# Nanobody mutations at the surface of dihydrofolate reductase

The target is a bacterial dihydrofolate reductase.

Target sequence: MIISLIAALAVDRVIGMENAMPWHLSADLAWFKRNTLDKPVIMGRRTFESIGKPLPGRHNIVLSSHPGVNDDVTWVSTPAQALAAAGAVAEVMVIGGGKVYETFLPQAGRLYLTHIDAEVDGDTWFPDYEPDEWQSTFSAFHDADEKNTHSYCFEVLERRG

Starting nanobody, numbered sequentially along the chain: QVQLVESGGGMVQPGGSLRLSCAASGFTFGSSKDSWVRRAPGKGPEWVSSIIGEDGIILYADSVKGRFTISRDNAKNTLYLQMNSLKPEDTALYYCAKLSIDDKDLTTDWGQGTQVTVSS

Here is the predicted structure of the unmutated complex.
């Protein structure tokens, strides 16, 4: 089982406060859907609350010390319980927020990053990862267009070793 | 099917005000992220403002902060942008955009746009 992180990053690895993002990127939505559909997704409580409801077509696993009441997601209180709830799958997707990324990064084998050319004042960052530990295996740059308010670069990184 | 229709654009002198509306049909607002995006002549799109989720978290671009106010009326299924102290650089085609979750998946929808012209 590969543990993968998927994230949209502003300049300097800023991720938005409470998952609020000062952009509108139809292509990033499509990228997120394509890479998470039919896979378990792990998120923190604040990320789940920001999304507002379970993501369709995915096993939603919400990591929180105070389980919620939504019967359409799996509530867990530890990272080990989150991985156990994902079950026997090829890949599990960690979708945020910042604390949850930090928790799973040491075990992660793959990163799906969207680098967005936006300067955002925020107080939450994607964890600092060592470039020497990761191999870029896919990279695709795109300019802003009529459905994407900023230029962006999709990147897939695999852990070396 | 979600349809978004903008209105309220027009011609105004610098320092003037306009109120844009975006009427939504199809799905009702709920956990959606609703945005205003503008495109000036010969330029790429610029994100202006968003109102996010049931809690109504609001964000503004620095270029409009303090002059523009985004709001939403869920009973009328309508998004608004109050634009005050308008400047020539605010001249653009203004679009509303919606990111939401339906029964099938995450979706994004765009309106046709309404023209705002601030003439000096």
């Amino acid at each position: 089982m590969i543990i993968s992180l998927i994230a949209a990053l502003a300049v300097d690895r800023v991720i938005g406060m409470e998952n609020a993002m000062p952009w509108h990127l139809s292509a990033d939505l499509a990228w997120f859907k394509r890479n998470t559909l039919d896979k378990p997704v792990i998120m923190g409580r604040r990320t789940f609350e920001s999304i507002g409801k379970p993501l369709p077509g995915r096993h939603n696993i919400v990591l929180s010390s105070h389980p919620g009441v939504n019967d359409d997601v799996t509530w867990v209180s530890t990272p080990a319980q989150a991985l156990a709830a994902a079950g026997a799958v090829a890949e599990v997707m960690v979708i945020g927020g910042g604390k949850v990324y930090e928790t799973f990064l040491p075990q992660a084998g793959r990163l799906y990053l969207t680098h967005i050319d936006a300067e955002v004042d925020g107080d939450t960052w994607f964890p600092d990862y060592e470039p020497d530990e990761w191999q870029s295996t896919f990279s695709a740059f795109h300019d802003a267009d009529e459905k994407n308010t900023h230029s962006y670069c999709f990147e897939v990184l695999e852990r070396r070793g | 099917q979600v349809q978004l229709v903008e209105s309220g654009g027009g011609m105004v002198q610098p320092g003037g005000s306009l109120r844009l509306s975006c009427a939504a049909s199809g799905f009702t607002f709920g956990s959606s992220k609703d945005s205003w995006v503008r495109r000036a002549p010969g330029k790429g799109p610029e994100w202006v403002s968003s109102i996010i989720g049931e809690d109504g978290i609001i964000l503004y671009a620095d270029s409009v902060k303090g002059r523009f106010t985004i709001s939403r009326d869920n009973a009328k299924n309508t998004l608004y942008l109050q634009m005050n102290s308008l400047k020539p650089e605010d001249t653009a085609l203004y679009y509303c955009a919606k990111l939401s979750i339906d029964d099938k998946d995450l979706t994004t929808d765009w309106g046709q746009g309404t023209q705002v012209t601030v003439s000096s």

All structures and outcomes here are computed predictions, unconfirmed by experiment.

## T108Q

Binder T108, in CDR3, rests against target S26 and L29. What happens when it becomes a longer glutamine?

Prediction: Predicted binding is greatly reduced, and the starting design remains the parent. The mutant cannot be placed reliably on the target, so there are no new contacts to explain why this parent loses so much.

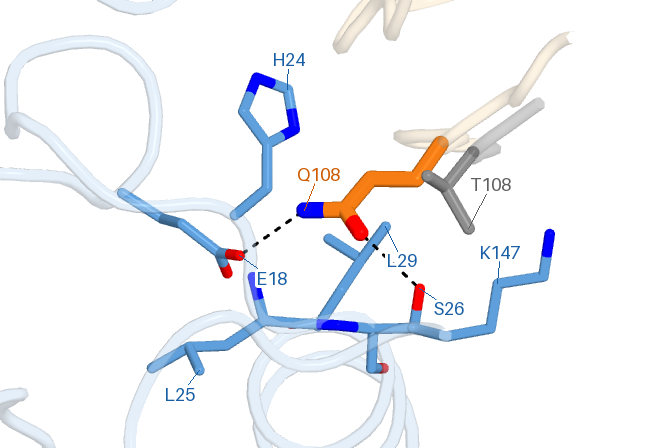
T108Q is shown with the old side chain in gray, the new one in orange and target residues, including H24, S26 and L29, in blue. These views use one predicted model apiece and draw its polar contacts as dashes; the text counts only contacts that most of the models share.

## I52N

In CDR2, binder I52 lies against target A20. How does a polar asparagine of similar size compare?

Prediction: Predicted affinity is higher, and this mutant becomes the parent. N52 hydrogen-bonds to the backbone of target N19, while binder S35 gains packing and a hydrogen bond with target H24. An amide probably suits the accessible backbone of this target loop better than a hydrocarbon does.

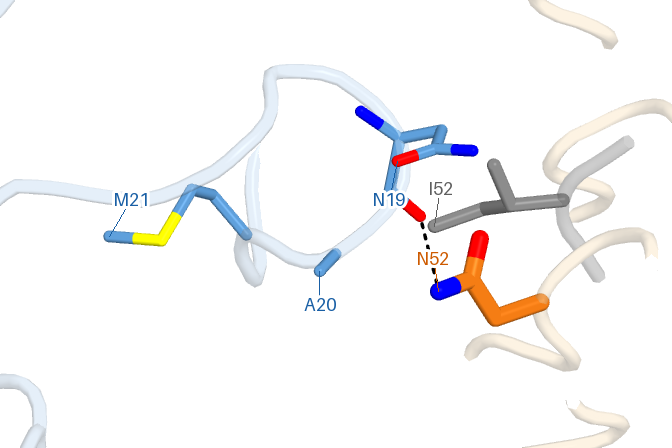
I52N is shown beside target N19, A20 and M21.

## D102M

Binder D102, in CDR3, only grazes target K53 and P56. Does exchanging it for methionine matter?

Prediction: The mutation is predicted to weaken binding severely, and no dependable binding arrangement emerges. The old contacts are too slight to explain this, although aspartate may help shape CDR3 or complement the nearby lysine.

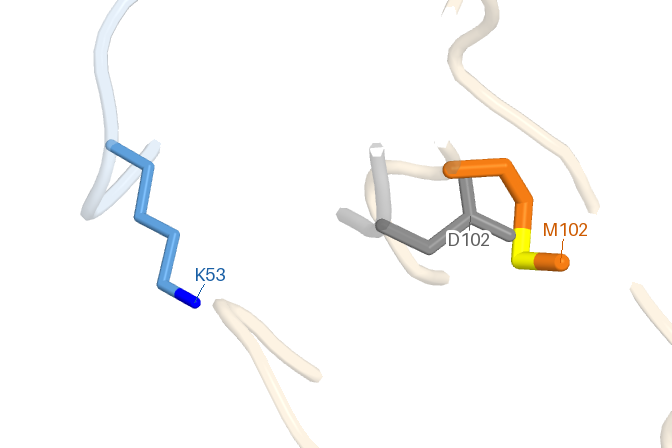
D102M appears with target K53.

## D105N

Binder D105, also in CDR3, forms a salt bridge with target R58 and leans on target K33. Can asparagine stand in for it?

Prediction: Predicted binding is much weaker, with no well-defined complex. Asparagine keeps roughly the same shape but lacks the negative charge, which suggests that the charge pairing with R58 is what counts.

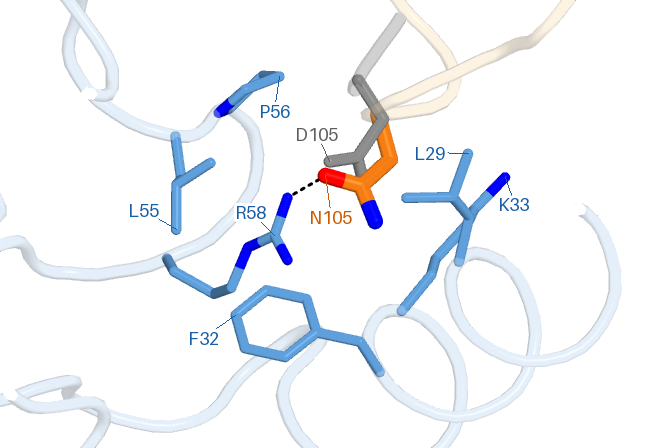
D105N is drawn among target residues including K33, P56 and R58.

## L106Q

Binder L106, in CDR3, nestles against target L29 and L55. What follows if glutamine takes its place?

Prediction: Expected affinity is far lower, and the nanobody's position becomes uncertain. The two target leucines offer a nonpolar surface, where an amide would probably give up water without finding hydrogen-bond partners in return.

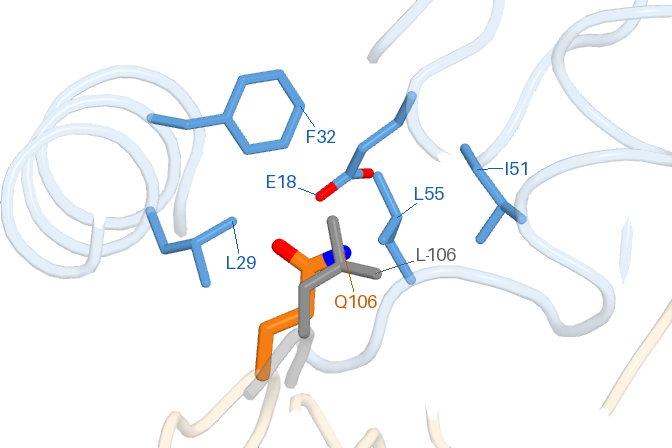
L106Q is shown with target L29, F32, I51 and L55.

## S35W

Binder S35, in CDR1, touches target H24 and hydrogen-bonds to it. How does tryptophan fare beside this histidine?

Prediction: S35W is expected to reduce affinity sharply. No reliable complex is obtained. The large ring probably crowds a space suited to serine, and the hydroxyl that bonds to H24 is gone as well.

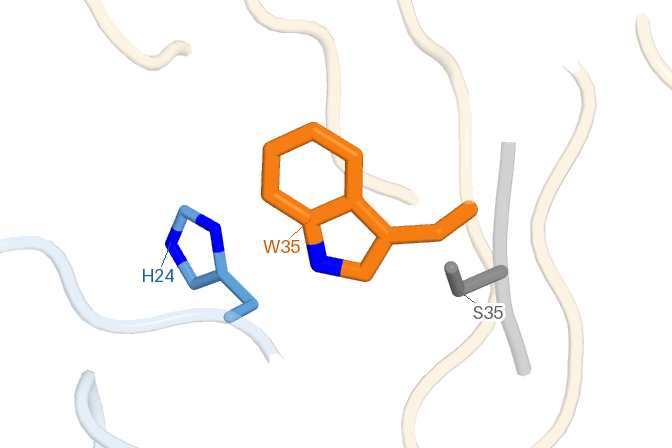
S35W appears next to target H24.

## N52D

The parent's N52 hydrogen-bonds to the backbone of target N19. What does aspartate do in this CDR2 position?

Prediction: Predicted binding is strongly reduced. D52 makes only faint contact with N19. Asparagine can donate a hydrogen bond to a backbone carbonyl whereas charged aspartate cannot, a plausible reason why such similar shapes behave so differently.

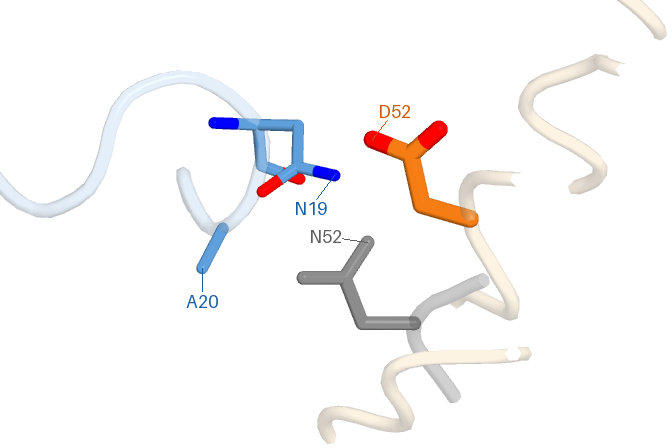
N52D is drawn with target N19 and A20.

## N52L

Consider the same bond between binder N52 and target N19. What if the replacement is leucine?

Prediction: Predicted affinity is much lower, so N52 stays. L52 sits against target A20, as isoleucine does in the starting design, and binder P45 loses contact with target A144. Of the four residues compared here, only asparagine has a side-chain hydrogen-bond donor, which may explain its advantage.

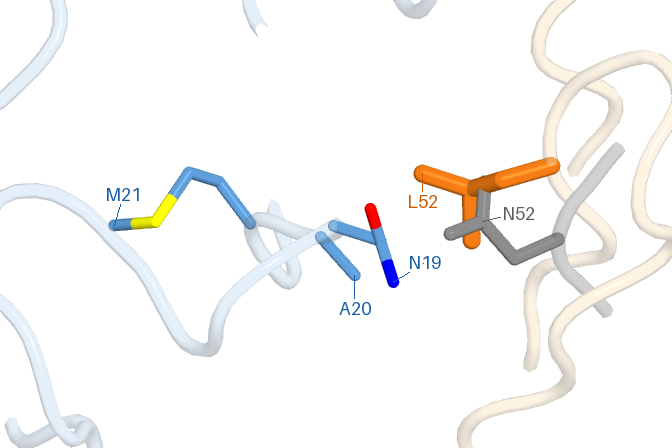
N52L is shown alongside target N19, A20 and M21.

## K104D

Binder K104, in CDR3, brushes target K33 and P56. What comes of reversing its charge with aspartate?

Prediction: Predicted binding is weaker, and the parent keeps K104. D104 retains only a glancing contact with P56. These sparse contacts do not explain the loss, but a nearby target lysine is evidently no guarantee that an acid will help.

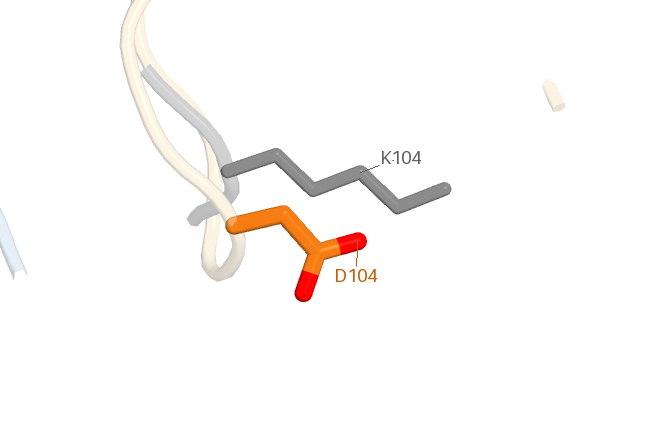
K104D is shown with no target residue close enough to draw.

## S32I

Binder S32, in CDR1, has no consistent contact with the target. Does isoleucine make a difference?

Prediction: The mutation is predicted to strengthen binding, and it joins I52N in the parent. I32 reaches target N19 and I51. The larger nonpolar side chain probably adds packing at a surface that serine leaves unused.

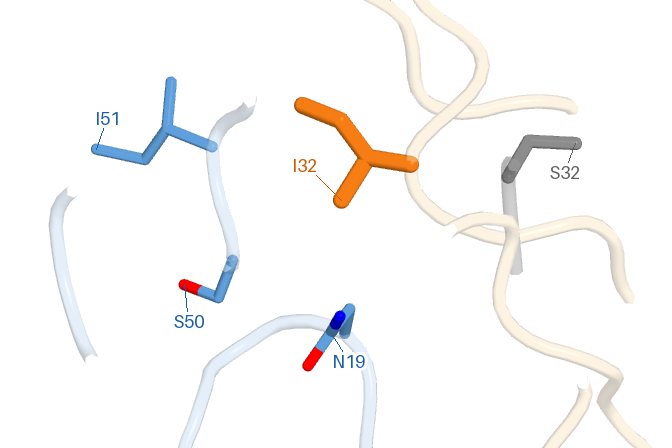
S32I appears with target N19, S50 and I51.

## T108Q with I52N+S32I in place

In this parent, binder T108 hydrogen-bonds to target H24 as well as touching S26 and L29. What does glutamine do now?

Prediction: Predicted binding is essentially unchanged, and T108 is retained. Q108 packs against H24 and hydrogen-bonds to it, while binder K33 gains a salt bridge with target E18. These contacts may offset the lost packing on S26 and L29. The same mutation is very costly in the starting design, so its effect depends on the surrounding sequence.

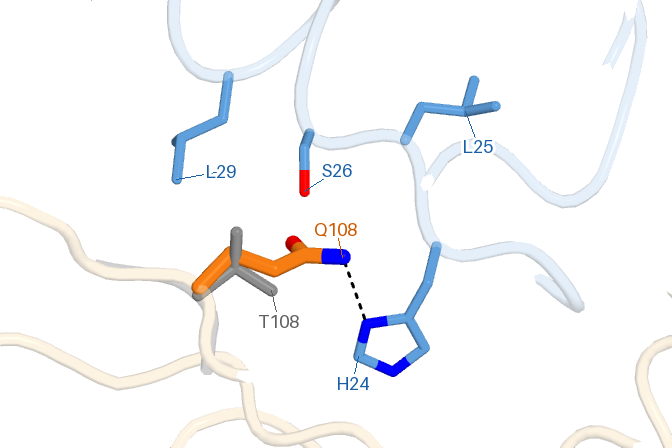
T108Q is drawn beside target H24, L25, S26 and L29.

## D55G+I58T

Neither D55 nor I58, both in the binder's CDR2, touches the target consistently. What happens when they become glycine and threonine together?

Prediction: Predicted binding is improved, and both mutations are carried forward. Neither new residue makes a lasting target contact. Elsewhere, binder K33 gains a salt bridge with target E18 and binder I57 meets target A20, while binder I32 loses target N19. The loop may settle differently, but the effect cannot be assigned to either mutation alone.

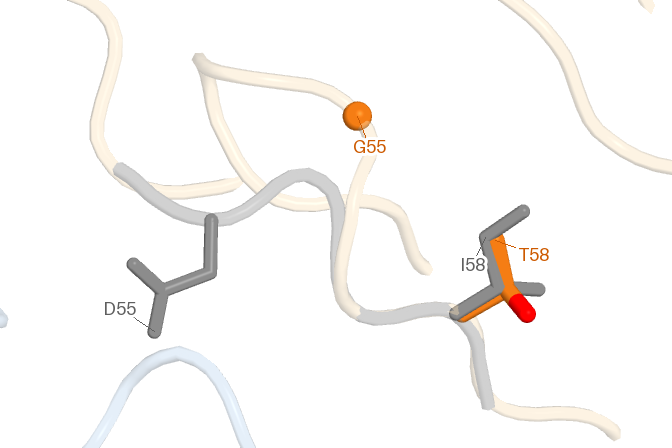
D55G+I58T is shown with the old binder laid onto the new pose and no target residue near enough to draw.

## T107E

Binder T107, in CDR3, just skims target L29. How does a negatively charged glutamate compare?

Prediction: Predicted affinity is about the same, and the parent keeps T107. E107 only brushes target L29 and K33, forming no salt bridge. It probably lies too far toward the edge of the interface to contribute.

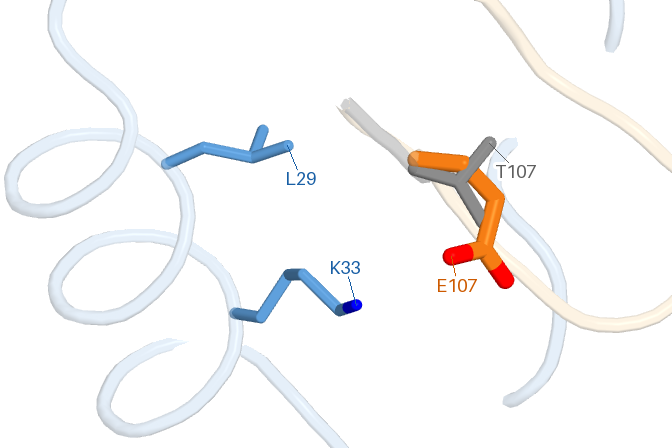
T107E appears near target L29 and K33.

## L59M

Binder L59, in CDR2, rests on target A20 and M21. What changes with the more flexible methionine?

Prediction: The mutation leaves predicted binding much as it is, and L59 stays. M59 covers the same two residues. Binder I32 regains target N19, while binder P45 loses target T149. Either nonpolar side chain seems adequate for this patch.

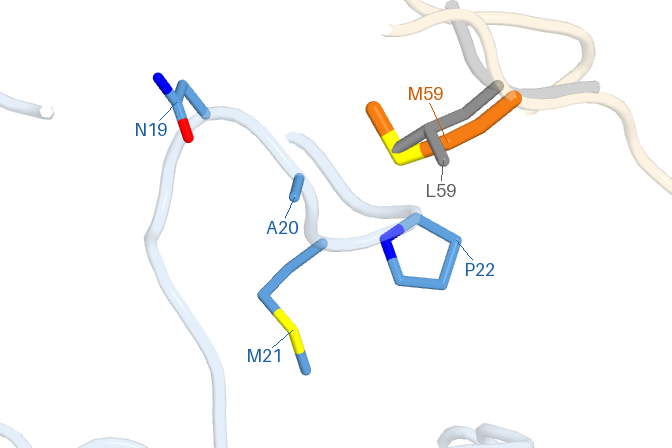
L59M is shown with target N19, A20, M21 and P22.

## L99R+T108L

In CDR3, binder L99 contacts target E18 and L29, while binder T108 hydrogen-bonds to target H24 and touches S26 and L29. What is the net effect of arginine at 99 and leucine at 108?

Prediction: The pair is expected to reduce affinity and is not kept. R99 forms a salt bridge with E18, and L108 lies against H24 and S26. Binder I32 and K33 gain contacts with target N19 and H24, respectively, while binder W47 loses target W23. Both mutated positions lose L29, and 108 loses its hydrogen bond. These losses may outweigh the gains, though neither mutation is tested alone.

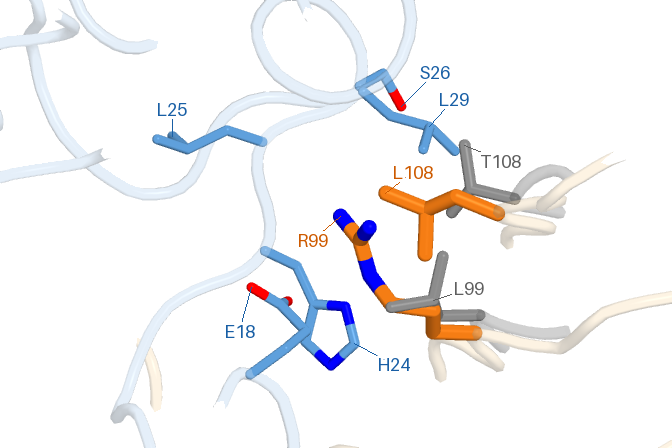
L99R+T108L is drawn with target residues including E18, H24, S26 and L29.

## S32I+I52N+D55G+I58T

The best design overall carries these four mutations, and its predicted binding is far stronger than that of the starting nanobody.

Final sequence: QVQLVESGGGMVQPGGSLRLSCAASGFTFGSIKDSWVRRAPGKGPEWVSSINGEGGITLYADSVKGRFTISRDNAKNTLYLQMNSLKPEDTALYYCAKLSIDDKDLTTDWGQGTQVTVSS

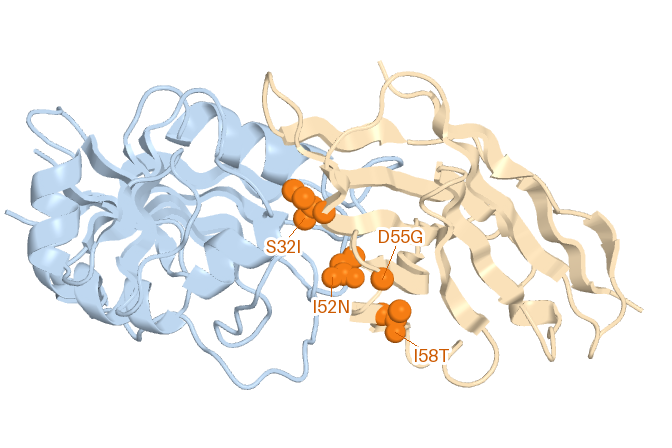
The whole final complex is shown with the target in pale blue, the binder in pale orange and the side chains that differ from the start as orange spheres.

## What does this target want from a binder?

In CDR3, the predictions favor an acid at 105 to pair with target R58, and a nonpolar side chain at 106 against target L29, F32 and L55. Binder L99 and I101 extend that packing, and binder D103 pairs with target K53. Threonine suits 108, where tolerance of glutamine depends on the parent.

Along the target loop from E18 to H24, they favor hydrogen bonding backed by packing. Binder K33 bonds to the backbone of target E18, M21 and W23, and a small serine at 35 bonds to target H24. Asparagine is preferred at 52, although in the final complex it simply packs against target N19. Isoleucine suits 32, either leucine or methionine serves at 59, and G55 with T58 is favored as a pair.

The framework also contributes in the modelled complex, though no mutant tests it. Binder V37, P45 and W47 gather around target T149, binder Y95 bonds to the backbone of target E146, and binder W110 meets target H24, S26 and K147.

The predictions argue against tryptophan at 35, aspartate or leucine at 52, loss of charge at 105, a polar residue at 106 and the combination L99R+T108L. They also favor keeping binder D102 and K104, where light contact with the target does not mean freedom to mutate.